Designing a minibinder against a BRCT domain-containing protein

The target is a BRCT domain-containing protein from Mesangiospermae.

Target sequence: MTEGSSPAKTFVGVRFLLLGFDPFDEHQVRSKLVDCGGEDVAYYSPNCTHVIVDKIVYDDPVCVAARNDAKTLVTALWVHHSFDVGLPIDPTSALLEAGDLFH

Starting minibinder: MSKRERMIRKLRKNVKRAKKLAPYFSSAKYAARKMEEAIEELKNAKSKEELEKVYKRARARLLEAMGVIEFHEKVLAQ

Backbone model:
């Protein structure tokens, strides 16, 4: 059974920039985004809505810029998870659910 | 037990959880792979400085994976 056998629209309105991925992970993430309505942009610009990184490094200049410009900053796991559920999950909720379990 | 060993143990437990979900959810399959990679990085870290970098990455992988695992486990339990 193929989840999303219909042309899914999960990522319609997402104009994304992928940063920091190895080629295999990048292909997997890009394919899901594009196949489900996302638009691959060439570089960081006002048109970019989502910055998708392999790892969030809080003080990395692109992560600071994304937060300052109110762009959605997420990891590849957000893409895979949203794909699985068929809608873009709340990235804030995903981070909160992951919480610090090492209290 | 060392900080490294505790992290590897936690990652291994969560790889098992994620692998049970992986036939159903590609996010769980992805999470398991990234945690397995983190385990290998922890095992192979050779200096204190390298271990600190690798540990921070492993912790981030673990935390985001646990959120996804918990979400899907709740869905399957209901």
């Amino acid at each position: 059974m193929t989840e999303g056998s219909s042309p899914a629209k999960t990522f319609v309105g997402v104009r994304f920039l992928l940063l920091g991925f190895d080629p295999f992970d990048e292909h997997q993430v890009r394919s899901k985004l594009v196949d489900c309505g996302g638009e691959d942009v060439a570089y960081y610009s006002p048109n970019c809505t989502h910055v998708i990184v392999d790892k969030i490094v809080y003080d990395d200049p692109v992560c600071v810029a994304a937060r300052n410009d109110a762009k959605t900053l997420v990891t590849a796991l957000w893409v895979h998870h949203s794909f699985d559920v068929g809608l873009p999950i709340d990235p804030t909720s995903a981070l909160l659910e992951a919480g610090d379990l090492f209290h | 037990m060392s900080k490294r060993e505790r992290m590897i143990r936690k990652l291994r437990k969560n790889v098992k959880r994620a692998k049970k979900l992986a036939p159903y959810f590609s996010s769980a399959k992805y999470a398991a792979r990234k945690m397995e990679e983190a385990i290998e990085e922890l095992k192979n870290a050779k200096s204190k400085e390298e271990l600190e970098k690798v540990y921070k990455r492993a912790r981030a992988r673990l935390l985001e994976a646990m959120g996804v695992i918990e979400f899907h486990e709740k869905v399957l339990a209901q």

All complexes described here are computer models, and the binding outcomes drawn from them are predictions, not measurements.

The first mutant carries V68H, in the binder's third helix, where valine packs against target L77 and H81. It badly underperforms the starting design in silico, and no reliable pose emerges. The larger, more polar histidine may fit poorly in this setting. The starting design remains the parent sequence, the best so far and the basis for further edits.

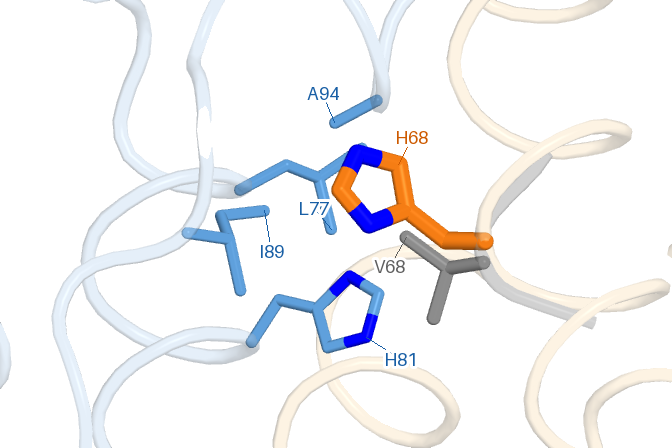
V68H near target L77 and H81, with the old side chain in gray, the new one in orange and target residues in blue. These views use one predicted model apiece and draw its polar contacts as dashes; only those that persist from model to model count as bonds in the text.

One helical turn along, H72F replaces a histidine that rests on target H81. This mutant outperforms the parent sequence in silico. F72 keeps that contact and also reaches target D84 and V85, so its hydrophobic ring probably covers the target helix more fully. H72F is carried forward.

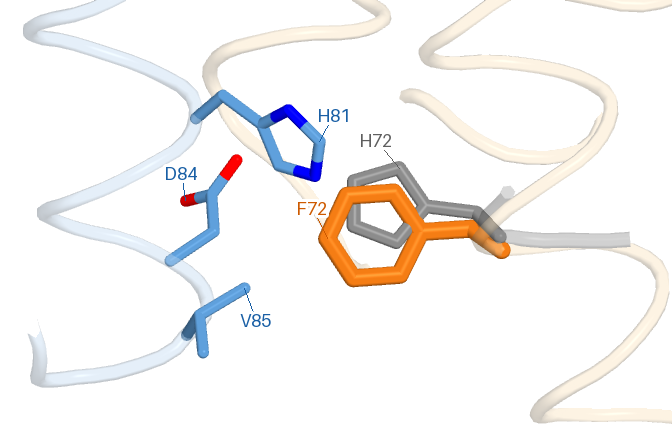
H72F with target H81, D84 and V85.

With F72 in place, V68H again replaces the valine lying against target L77 and H81. In silico, the mutant underperforms by a wide margin. H68 keeps both contacts and hydrogen-bonds to H81, but binder L63 loses its packing on target F102. Accommodating histidine here may cost more than the new bond returns.

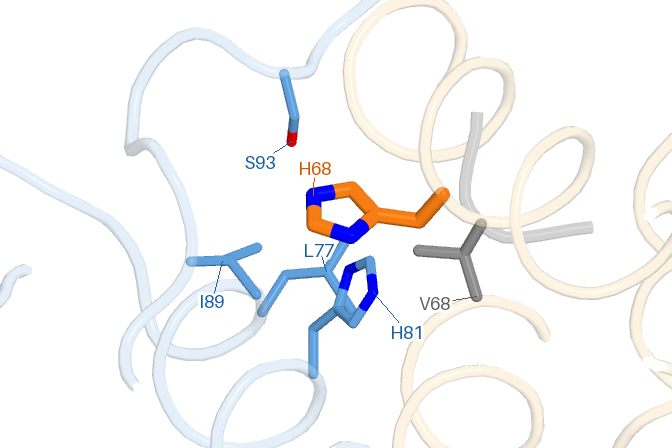
V68H with target L77, H81 and I89.

The next mutant combines R33W, V68N and F71T. In the parent sequence, R33 of helix 2 forms a salt bridge with target D25, V68 packs on target L77 and H81, and F71 on target H81 and V85. The combination greatly underperforms in silico and cannot be placed with confidence. Losing a charge pair and hydrophobic surface together is a plausible cause, though no single edit can be blamed.

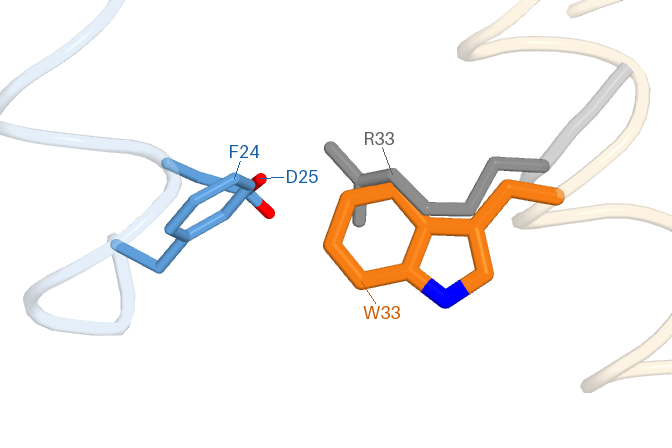
R33W overlaid on the parent's pose, near target F24 and D25.

F71L changes only the helix 3 ring that lies on target H81 and V85. The mutant heavily underperforms in silico. Leucine merely grazes those residues, suggesting that hydrophobicity is insufficient without the reach and flat face of a ring.

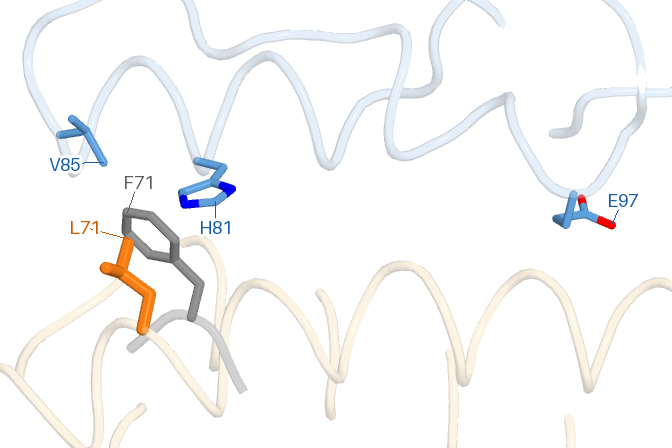
F71L with target H81 and V85.

V68H is now paired with F71Y, altering the valine on target L77 and H81 and the phenylalanine on target H81 and V85. Together they underperform the parent sequence by far in silico. Both new residues retain their packing, and H68 hydrogen-bonds to H81, so the contacts do not explain the drop. Since V68H alone fares similarly, this says little about tyrosine.

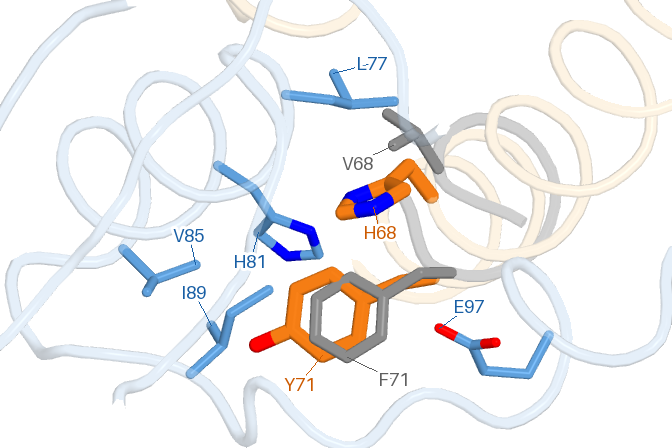
V68H and F71Y with target L77, H81 and V85.

F71S puts a small polar residue in place of the ring on target H81 and V85. It underperforms in silico. Serine only brushes H81 and loses V85, again pointing to a need for aromatic packing. The contacts do not reveal why the penalty is milder than with leucine.

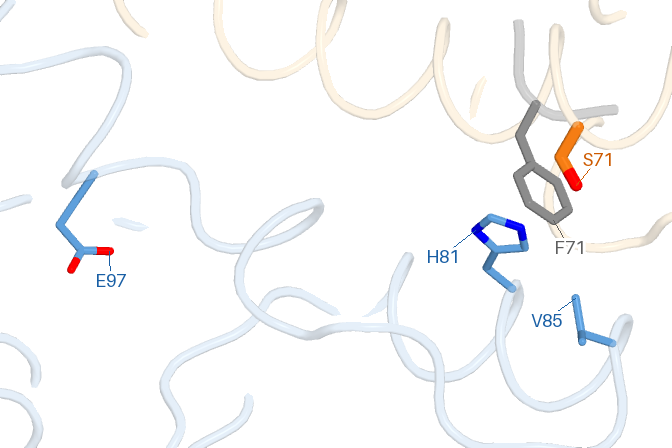
F71S with target H81 and V85.

Another mutant joins A38K in helix 2 with G67P and V68H in helix 3. Neither A38 nor G67 steadily touches the target, while V68 packs on target L77 and H81. This mutant outperforms the parent sequence in silico. The pose shifts, binder K34 loses a salt bridge with target D54, and H68 packs on L77 and H81 while hydrogen-bonding to H81. K38 and P67 make no lasting target contact.

Histidine made the same contacts in poorer mutants, so its hydrogen bond cannot be the whole explanation. Proline, which tends to bend helices, may reposition it favorably, but the edits are not separated. All three enter the parent sequence.

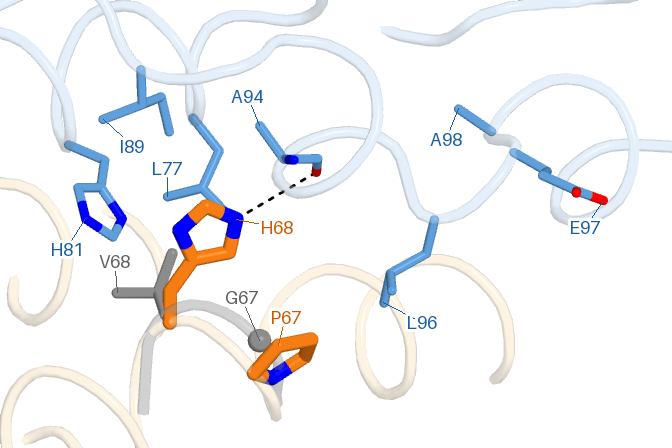
G67P and V68H with target L77, H81 and I89.

E64I and H68L make helix 3 more hydrophobic. E64 hydrogen-bonds to target T75 and packs on T75 and L77, while H68 has the contacts with target L77 and H81 just described. In silico the pair severely underperforms, leaving the pose uncertain. Neither new side chain can form hydrogen bonds, which may account for the loss.

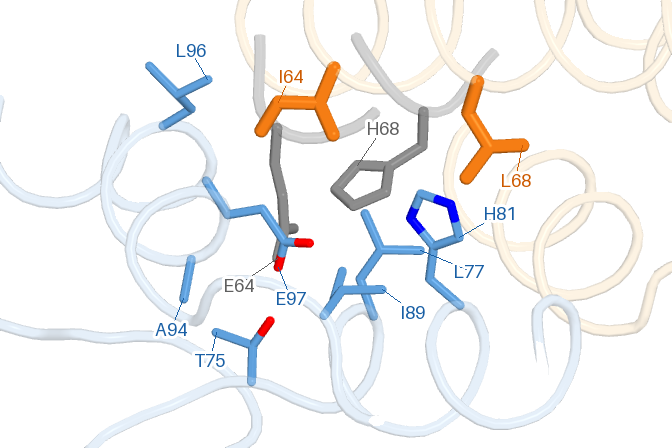
E64I and H68L with target T75, L77 and H81.

K34Y, A60V and R61Y come next. K34, in helix 2, forms a salt bridge with target D25. In helix 3, A60 grazes target F102, and R61 engages target D54 through a salt bridge and a hydrogen bond to its backbone. The mutant underperforms sharply in silico, with no dependable pose. Removing positive charges opposite acidic residues is a likely cause, although added bulk could contribute.

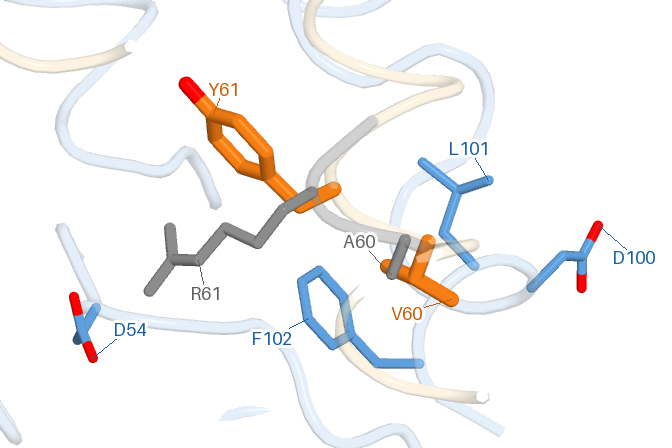
A60V and R61Y overlaid on the parent's pose, near target D54 and F102.

F72L replaces the ring spanning target H81, D84 and V85. This single edit is enough to make the binder greatly underperform in silico, and its placement becomes unreliable. With phenylalanine also preferred to histidine, the position appears to need a side chain that is both aromatic and hydrophobic.

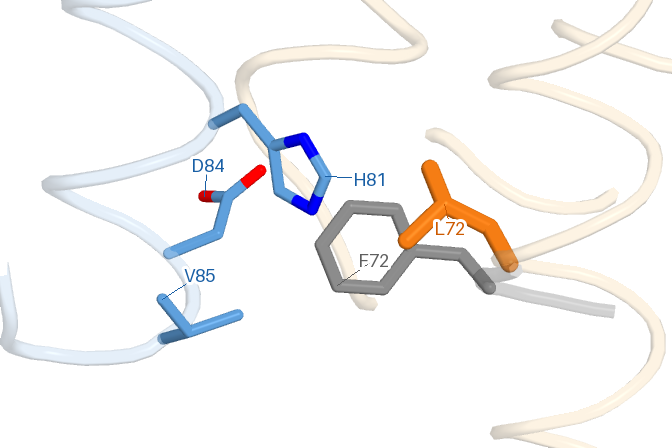
F72L with target H81, D84 and V85.

K34G and A60G remove the lysine paired with target D25 and the methyl group that lightly touches target F102. The mutant underperforms markedly in silico and has no convincing pose. Besides sacrificing the salt bridge, the glycines may loosen helices 2 and 3.

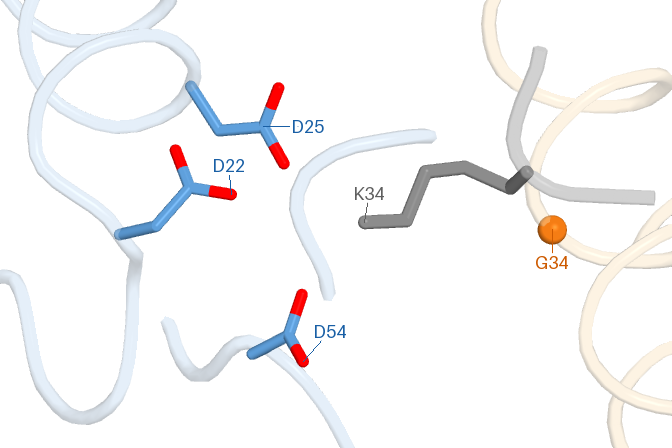
K34G with target D22, D25 and D54.

H68F and F71Q alter the histidine on target L77 and H81 and the ring on target H81 and V85. Here the binder underperforms by a large margin in silico, without a trustworthy pose. Phenylalanine cannot supply histidine's hydrogen bond, and glutamine lacks an aromatic face. Either loss could be responsible.

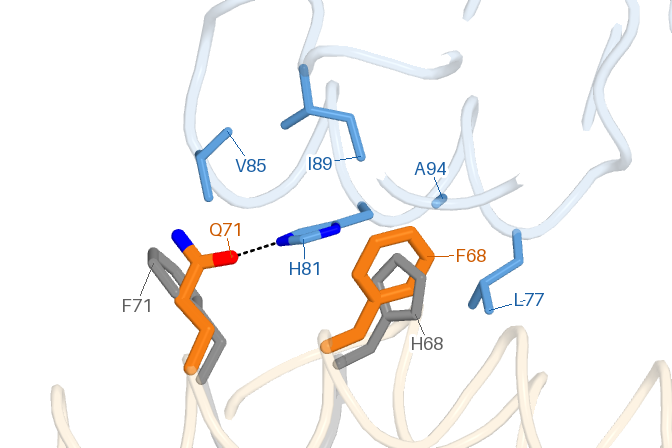
H68F and F71Q with target L77, H81 and V85.

F25R changes a residue in the loop before helix 2 that packs against target D84. The mutant underperforms in silico. Arginine still packs there but forms no salt bridge, despite the opposite charges. Its flexible chain may simply support this contact less well than a ring.

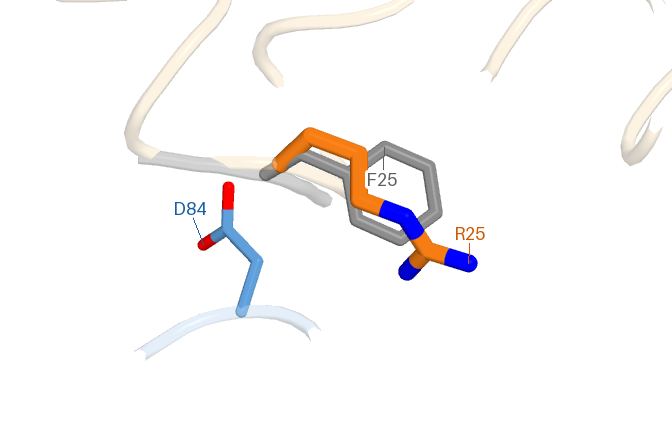
F25R with target D84.

S27Q, A65W and F71Q are made together. S27, early in helix 2, packs on target H80 and H81 and hydrogen-bonds to target D84 through both backbone and side chain. A65 skims target L77, and F71 lies on target H81 and V85. In silico this mutant strongly underperforms, and no pose is credible. Crowding at position 27 or 65 could be at fault, as could the missing ring at 71.

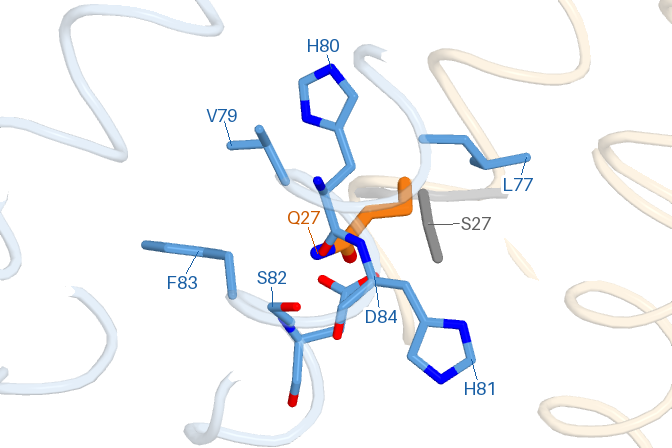
S27Q overlaid on the parent's pose, near target H80, H81 and D84.

R57N and F71Y both lie in helix 3, where R57 sits close to the similarly charged target K55 and F71 packs on target H81 and V85. The mutant outperforms the parent sequence in silico. N57 hydrogen-bonds to K55 and Y71 preserves the aromatic packing, although binder R61 loses its hydrogen bond to the backbone of target D54. Relief of charge repulsion is a plausible reason for the gain, but neither edit is tested alone. Both are kept.

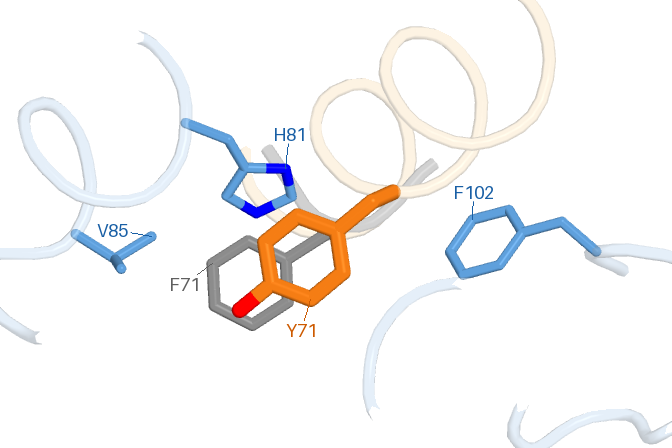
F71Y with target H81 and V85.

This mutant is the best design overall. Carrying A38K, R57N, G67P, V68H, F71Y and H72F, it far outperforms the starting design in silico, and its interface is predicted with confidence.

Final minibinder: MSKRERMIRKLRKNVKRAKKLAPYFSSAKYAARKMEEKIEELKNAKSKEELEKVYKNARARLLEAMPHIEYFEKVLAQ

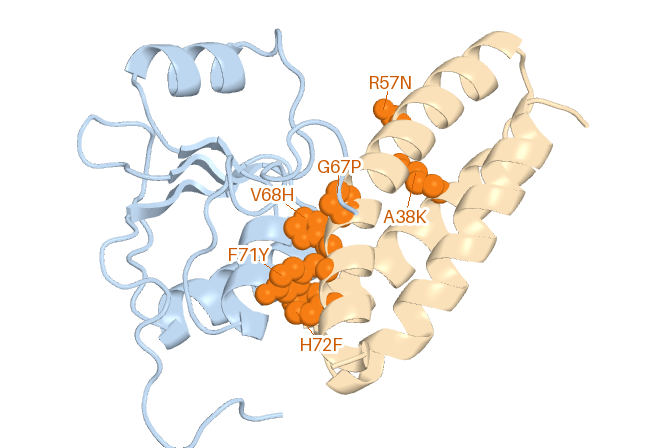
The final complex, with the target in pale blue, the binder in pale orange and side chains that differ from the start as orange spheres.

Against this target, the predictions favor aromatic packing around target H81 and V85, supplied by phenylalanine at binder position 72 and tyrosine or phenylalanine at 71. Histidine at 68, facing target L77 and H81, is favored only in the company of K38 and P67. Nearby, binder F25 is preferred to arginine against target D84. Binder S26 and S27 hydrogen-bond to D84, and Y30 packs on target A76, L77 and H80, though none of these three is tested alone.

Around this core, the best models match the target's polar groups: positive binder R33 and K34 face target D25, R61 faces D54, E64 hydrogen-bonds to T75, and neutral N57 meets K55. Support for these pairings comes from combined edits and is less certain. The predictions argue against nonaromatic residues at 71 or 72, against histidine at 68 without its accompanying edits, and against combinations that strip away salt bridges or hydrogen bonds.